The target was a glyoxalase from Propionibacteriales, and the binder was an antibody Fv.

Target sequence: MNQVVHFEIVGADAARLQAYYAELFGWTYAVGDAVSPEVAAPGTYGFVQAGLNGGVAGGDSARTVIYVGVDDVGLALGHAERLGGKRVFGPLGTPGQLVIGQFTDPAGNLIGVAGSK

Starting heavy-chain and light-chain variable domains: VH: DVQLQESGPSLVKPSQTLSLTCSVTGDSISNSLWSWIRKFPGNRLEYMGYVASFGFIGYNPSLKSRISITRDTSKNQYYLDLNSVTTEDTATYYCANNMLRYWGQGTLVTVSA VL: DIVLTQSPATLSVTPGNSVSLSCRASQSVARALHWYQQKSHESPRLLIKAGSTRVSGIPSRFSGSGSGTDFTLSINSVETEDFGMYFCQQGLGGPWTFGGGTKLEIK

Predicted structure:
Amino acid sequence: MNQVVHFEIVGADAARLQAYYAELFGWTYAVGDAVSPEVAAPGTYGFVQAGLNGGVAGGDSARTVIYVGVDDVGLALGHAERLGGKRVFGPLGTPGQLVIGQFTDPAGNLIGVAGSK
Amino acid sequence: DVQLQESGPSLVKPSQTLSLTCSVTGDSISNSLWSWIRKFPGNRLEYMGYVASFGFIGYNPSLKSRISITRDTSKNQYYLDLNSVTTEDTATYYCANNMLRYWGQGTLVTVSA
Amino acid sequence: DIVLTQSPATLSVTPGNSVSLSCRASQSVARALHWYQQKSHESPRLLIKAGSTRVSGIPSRFSGSGSGTDFTLSINSVETEDFGMYFCQQGLGGPWTFGGGTKLEIK
């Protein structure tokens, strides 16, 4: 059974969004780069440990995304497509380190996958 | 019960690379945020950077051209490399995790000819 | 970088008396402000996270207050083991930064 391993909250003004949750929930962020501009604007990714690891980051459209851990991101994206989903992006990243992708399920929900290849 | 332990040389010559290891017991380094912090003579603390789950990395901009933080999950260790050191890099170096909840004991590194 | 200014630099107190330590941020850090104690020859010890949340195992005589730019660490009835350095740290903006510290010493 594959686990949810990460969450992301994205909005146009990363600093304002990070401050919002820092006030509301007391979240602390380690700010850096996302694995790709497809995930978040450079320098805006606020990594947070909030029970589940996650990010609060900048991007062009507001969204919340969960990431499910998989052995092979490319294979998982292909399987998602065969089941009636639609690839949004990926596989992206460095095999042996981190590879990610996103797809929409048949209902249109945005879902991420992450793995080492 | 998480325990962190710094190890590495206590004396490094100018222009060389300072390399430290943080060994972790009681938790897996694949699931958290792992930091390096240093304390200069005179009690000034500086956050150096981190490596986290998914391989997220962030470095203090003051160090970005010289610093590398990496991890080896099979050894449950993470590492600091600081290139081209000068005497101004003399400090006590700490590893820490969980948004700085748990700290190692610190290791003094002196940079001297 | 967000500058954290701690005052006073040194605070002398007789055990049993109460003290307050100040940390002021150059811009709002919301609730992302943390307090540490560091005794001589020891590593920092997290006392208070997120402005006011006492960490498990920290004595109830320690309390934190504030949000935004002005934060206070209070120690009610200082004990001899409380002497040492106290640092604040912000976790919201830019690289994380620390204050310059307040030395708590016996009067």

The site ran from a helix bearing Ala22 and Glu23, through a loop containing Thr28, Tyr29 and Ala30, to strands carrying His6, Phe47, Gln49 and Asn53. Numbering is sequential along each chain, and residues without a heavy-chain or light-chain label belong to the target. All structures, and every judgment that binding rose, fell or held, came from computation rather than measurement.

## Mutant 1

For heavy-chain S53M/G58Y, the model expected binding to fall sharply. Heavy-chain Ser53 had hydrogen-bonded to Asn53, while heavy-chain Gly58 grazed Val31. No reliable pose emerged, so a lost bond and crowding remained only possible causes.

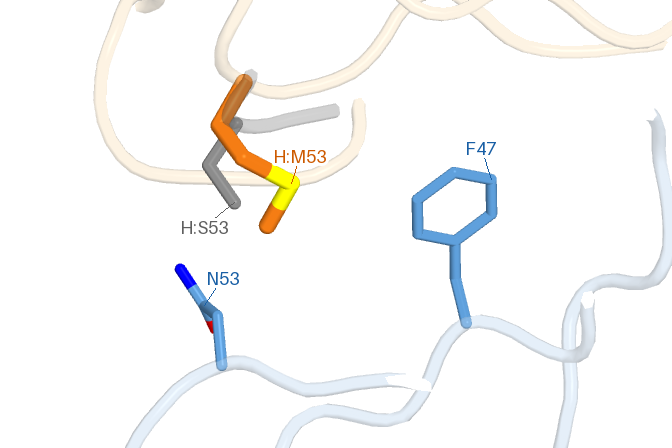
Heavy-chain S53M with Phe47 and Asn53, showing the old side chain in gray, the new in orange and target residues in blue. These views use one predicted model apiece and draw its polar contacts as dashes; the discussion ignores those that don't recur across predictions.

## Mutant 2

The predicted outcome for heavy-chain F54M was essentially unchanged affinity. The phenylalanine had packed against Val5, His6, Tyr67, Leu98 and Ala114. Methionine kept Val5, His6 and Leu98, suggesting that a flexible hydrophobic side chain could substitute.

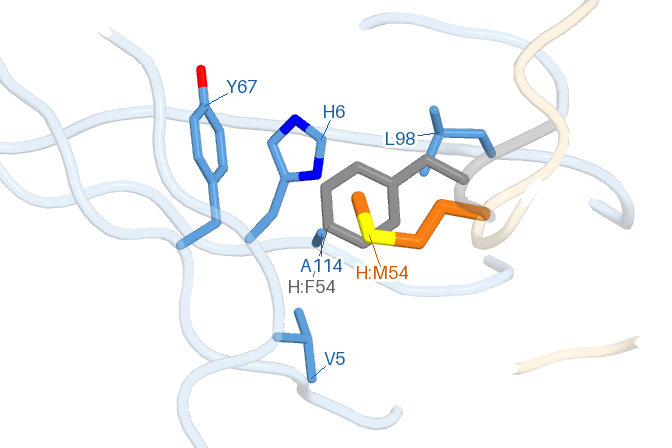
Heavy-chain F54M with Val5, His6, Tyr67, Leu98 and Ala114.

## Mutant 3

Against the running best, still the starting design, heavy-chain F54N with light-chain A30P lowered predicted affinity. The complex could not be modelled confidently. Asparagine may have suited the largely hydrophobic pocket poorly, or proline may have distorted the loop where light-chain Ala30 met Ala22 and Glu23.

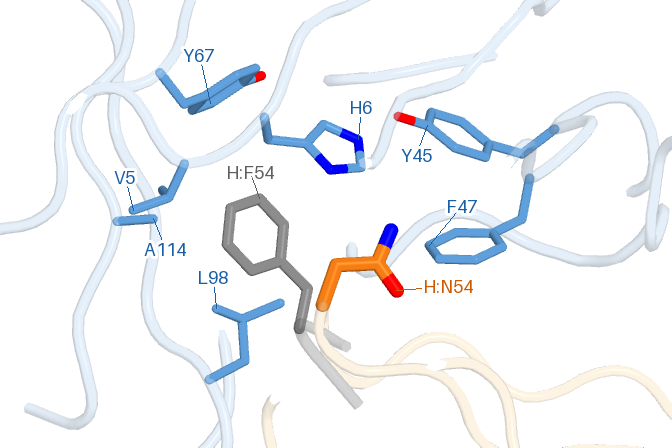
Heavy-chain F54N with His6, Tyr67, Leu98 and neighbors.

## Mutant 4

Heavy-chain L33D with light-chain R31Q greatly worsened modelled binding. Heavy-chain Leu33 had rested on Phe47, and light-chain Arg31 had hydrogen-bonded to the backbone of Glu23 and Leu24. With no dependable pose, either a charge beside Phe47 or the loss of arginine could have been responsible.

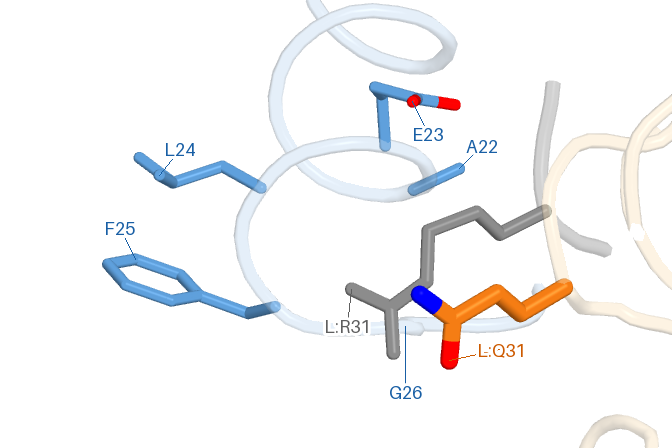
Light-chain R31Q with the stretch from Ala22 to Gly26.

## Mutant 5

For heavy-chain L33F with light-chain R31G, binding was expected to fall. The pose was uncertain. Glycine could not replace the arginine's packing on Glu23 and Gly26, but the larger ring near Phe47 might also have mattered.

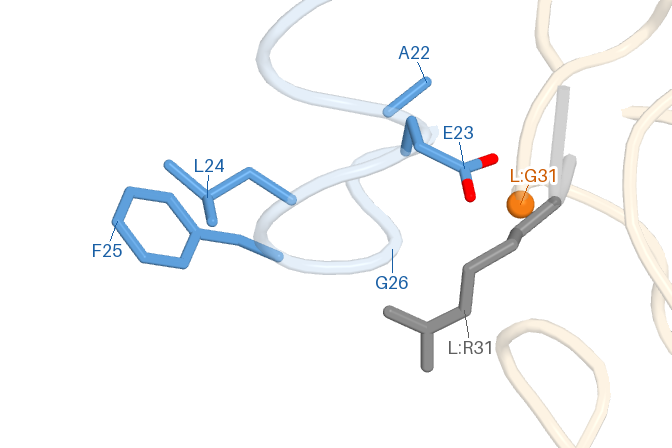
Light-chain R31G with Glu23, Leu24, Gly26 and neighbors.

## Mutant 6

Heavy-chain F54I with light-chain H34Y gave a large predicted loss of affinity. The mutations put a branched side chain in the Leu98 pocket and enlarged a residue that had hydrogen-bonded to Thr28. No trustworthy structure showed which fitted poorly.

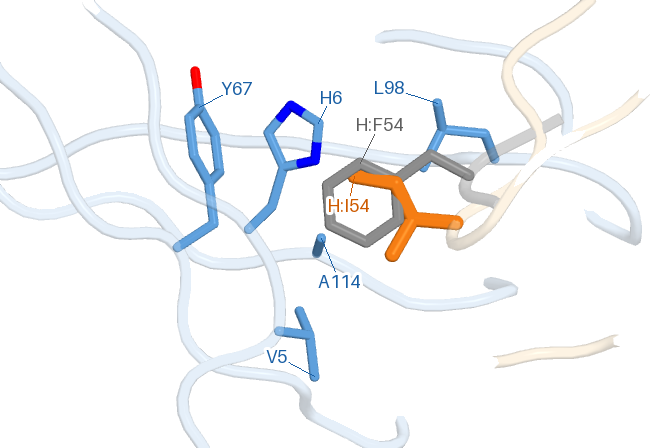
Heavy-chain F54I with His6, Tyr67, Leu98 and neighbors.

## Mutant 7

Relative to the running best, heavy-chain L33I/F54L kept predicted affinity near baseline. The isoleucine retained Phe47 but lost a backbone hydrogen bond to Gln49, and the leucine reached only His6 and Leu98. New contacts, from heavy-chain Asn98 to Gln49 and heavy-chain Met99 to Phe47, may have compensated.

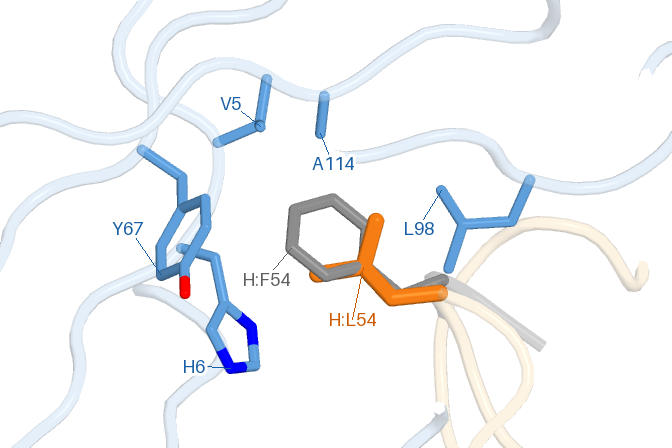
Heavy-chain F54L with His6, Leu98 and neighbors.

## Mutant 8

Heavy-chain L33F alone left modelled binding about the same. The ring packed on Ala30, Phe47 and Gln49, although the backbone bond to Gln49 disappeared and heavy-chain Met99 left Thr28. This tolerance implicated light-chain R31G in the decline of mutant 5.

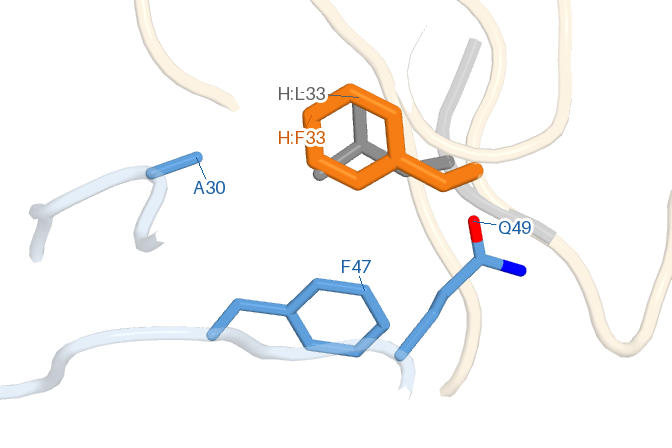
Heavy-chain L33F with Ala30, Phe47 and Gln49.

## Mutant 9

For heavy-chain S53A with light-chain A30Y, the model expected a steep fall in binding. The first mutation removed the hydroxyl bonded to Asn53, and the second added bulk beside Ala22 and Glu23. Either was a plausible cause, as no convincing pose was found.

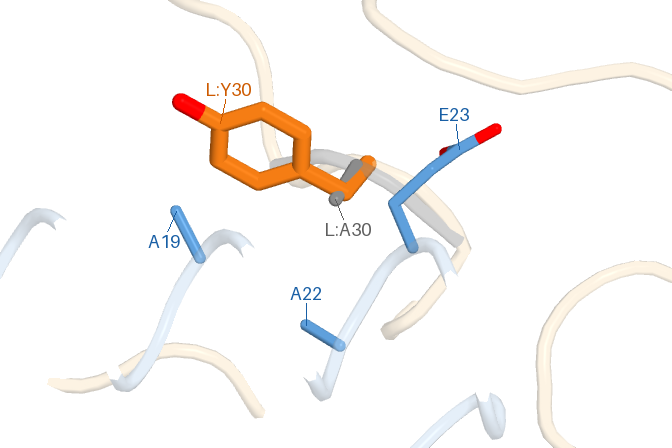
Light-chain A30Y with Ala19, Ala22 and Glu23.

## Mutant 10

The prediction for heavy-chain N31E with light-chain H34F was little change in affinity. The glutamate lost the backbone bond to Asn53, while phenylalanine packed on Thr28 instead of hydrogen-bonding to it. Contacts elsewhere loosened, including light-chain Ser67 with Glu23, perhaps offset by a new backbone bond between heavy-chain Ile57 and Asp33.

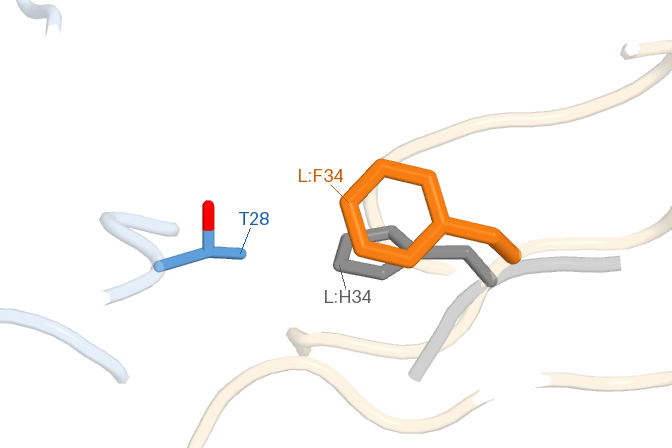
Light-chain H34F with Thr28.

## Mutant 11

Compared with the running best, heavy-chain Y50T with light-chain W96Y raised predicted affinity greatly. Both smaller residues kept their packing, threonine on Ala30 and tyrosine on Thr28, Tyr29 and Ala30, though neither retained its hydrogen bond to the target backbone in this model.

Heavy-chain Phe56 traded His6 for Ala30 and Val31, and heavy-chain Phe54 traded Val5 for Ile100. Reduced bulk may have let the target loop settle better, but neither mutation could be credited alone. The pair became the running best.

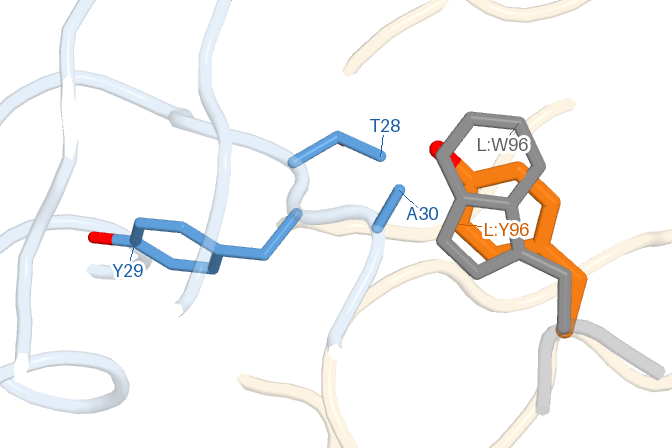
Light-chain W96Y with Thr28, Tyr29 and Ala30.

## Mutant 12

Heavy-chain G55Q improved modelled binding. Glycine had only brushed the nearby loops, whereas glutamine packed on Val35 and Leu98 and hydrogen-bonded to Gln97. Its length and polar tip apparently suited this unfilled space, and it was carried forward.

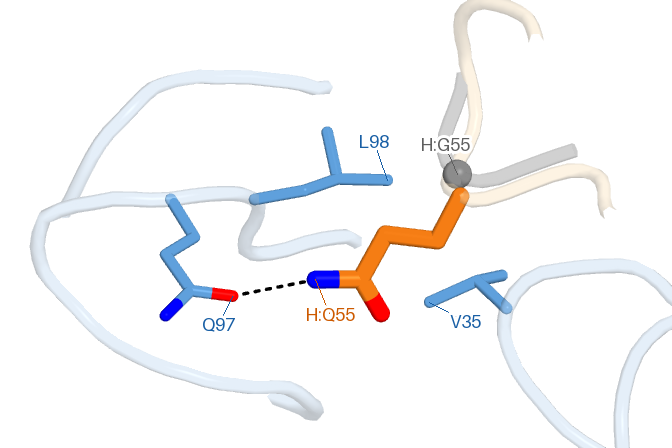
Heavy-chain G55Q with Val35, Gln97 and Leu98.

## Mutant 13

For heavy-chain F54Y, binding was expected to fall. The ring kept His6 and Leu98 but exchanged Tyr67 and Ile100 for Val5 and Ala114. The pocket probably accommodated the added hydroxyl poorly.

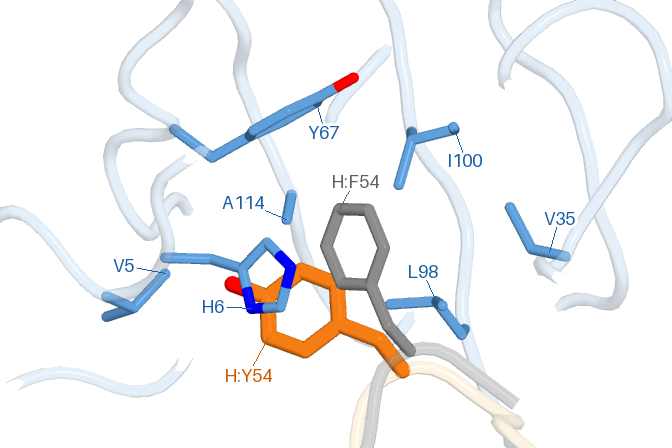
Heavy-chain F54Y with His6, Tyr67, Leu98, Ile100 and neighbors.

## Mutant 14

Heavy-chain T50Y/G58H brought a large predicted loss of affinity. It restored tyrosine beside Ala30 and enlarged a glycine lying near Val31 and Gly32. The pose was unresolved, but crowding was plausible, as in mutant 1, which also had large rings at both positions.

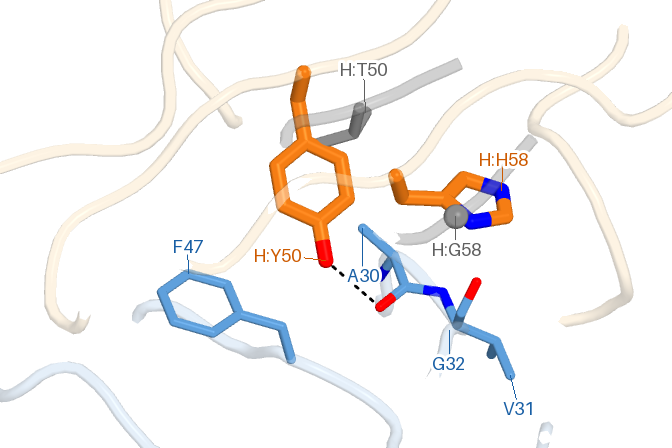
Heavy-chain T50Y/G58H with Ala30, Val31, Gly32 and Phe47.

## Mutant 15

With the running best as the baseline, light-chain Y96L roughly preserved predicted affinity. The tyrosine had packed along Thr28 to Ala30 and, in the running best, bonded to the Tyr29 backbone. Leucine only skimmed Tyr29. Compensation may have come from heavy-chain Met99 meeting Tyr29, and light-chain Ala32 and light-chain His34 packing on Thr28.

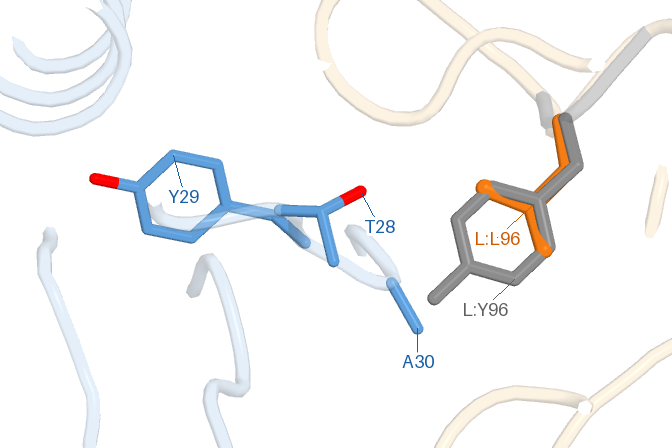
Light-chain Y96L with Thr28, Tyr29 and Ala30.

## Mutant 16

Heavy-chain L33S/I57L strengthened modelled binding and became the running best. The old leucine had packed on Phe47 and Gln49; serine kept Phe47 and hydrogen-bonded to Gln49 through both backbone and side chain. Heavy-chain Leu57 preserved the backbone bond to Asp33, and heavy-chain Met99 gained Tyr29. The Gln49 bonds offered a likely explanation, though neither mutation was tested alone.

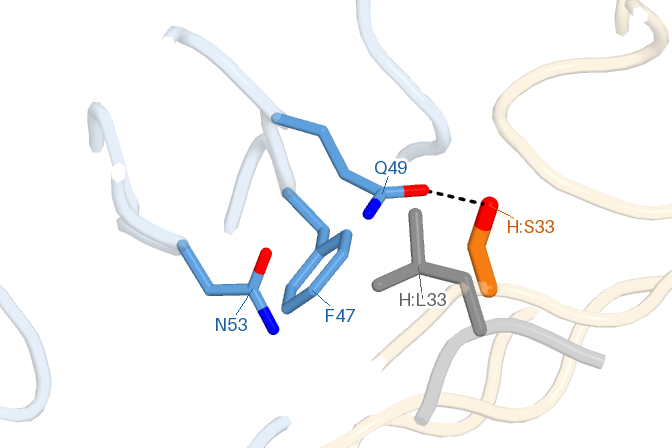
Heavy-chain L33S with Phe47, Gln49 and Asn53.

## Mutant 17

For heavy-chain N31Y/F54L, the model expected binding to drop sharply. The tyrosine kept the backbone bond to Asn53, but the leucine lost Val35, Tyr67 and Ile100, and heavy-chain Ser32 lost its bond to Gln49. Leucine had been tolerated in mutant 7, so the cost may have arisen from the tyrosine or from the altered surroundings.

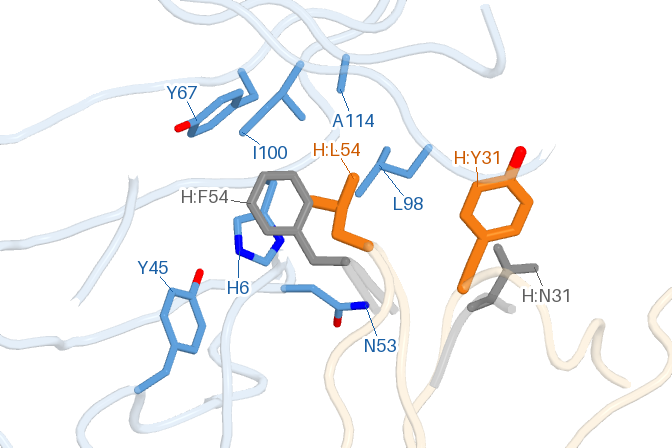
Heavy-chain N31Y/F54L with His6, Asn53, Tyr67, Leu98, Ile100 and neighbors.

## Mutant 18

The predicted outcome for heavy-chain S32N/A52L was a large loss of affinity. Both positions kept their partners, Gln49 and Phe47 respectively. However, heavy-chain Ser33 lost its backbone bond to Gln49, heavy-chain Thr50 left Ala30, and heavy-chain Phe54 lost its backbone bond to Val35. The larger residues seemed to displace their neighbors, a cost that new contacts, including a salt bridge from heavy-chain Lys64 to Asp33, did not repay.

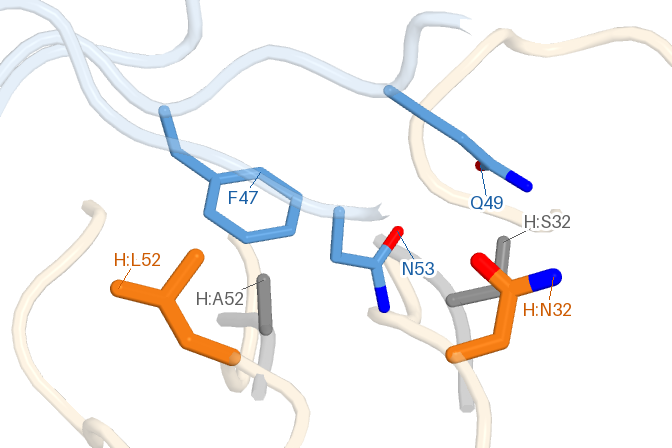
Heavy-chain S32N/A52L with Phe47, Gln49 and Asn53.

## What the target wanted

The overall best was mutant 16, carrying heavy-chain L33S/Y50T/G55Q/I57L and light-chain W96Y. It had a confidently modelled interface and was predicted to bind far better than the starting design.

Final sequences: VH: DVQLQESGPSLVKPSQTLSLTCSVTGDSISNSSWSWIRKFPGNRLEYMGTVASFQFLGYNPSLKSRISITRDTSKNQYYLDLNSVTTEDTATYYCANNMLRYWGQGTLVTVSA VL: DIVLTQSPATLSVTPGNSVSLSCRASQSVARALHWYQQKSHESPRLLIKAGSTRVSGIPSRFSGSGSGTDFTLSINSVETEDFGMYFCQQGLGGPYTFGGGTKLEIK

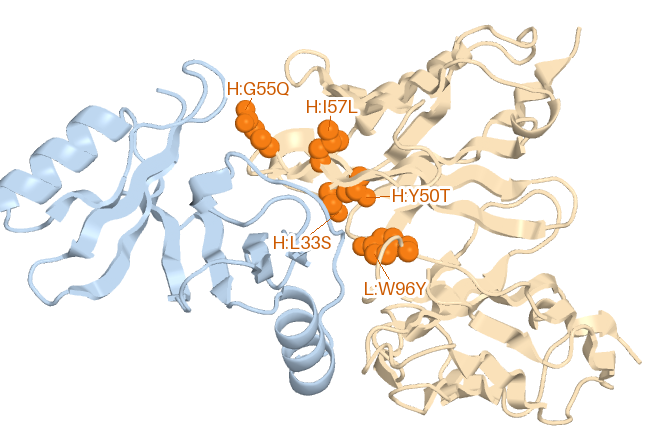
The final complex, with the target in pale blue, the binder in pale orange and the changed side chains as orange spheres.

Around Phe47, Gln49 and Asn53, the predictions favored small heavy-chain residues: serines at 32, 33 and 53 for hydrogen bonding, and alanine at 52. Near Leu98 they favored phenylalanine at heavy-chain 54, although methionine sufficed in the starting design, and glutamine at heavy-chain 55 to reach Gln97. Along the loop bearing Ala30, they favored heavy-chain Thr50 paired with light-chain Tyr96, where leucine was also tolerated. Heavy-chain Phe56 and heavy-chain Met99 supplied hydrophobic packing, while light-chain Arg31 gripped the end of the helix.

The predictions argued against tyrosine at heavy-chain 54. They also disfavored bulk at heavy-chain 58, enlarging heavy-chain 32 and 52 together, and replacing heavy-chain Ser53, light-chain Ala30 or light-chain Arg31, although these warnings rested on paired mutations.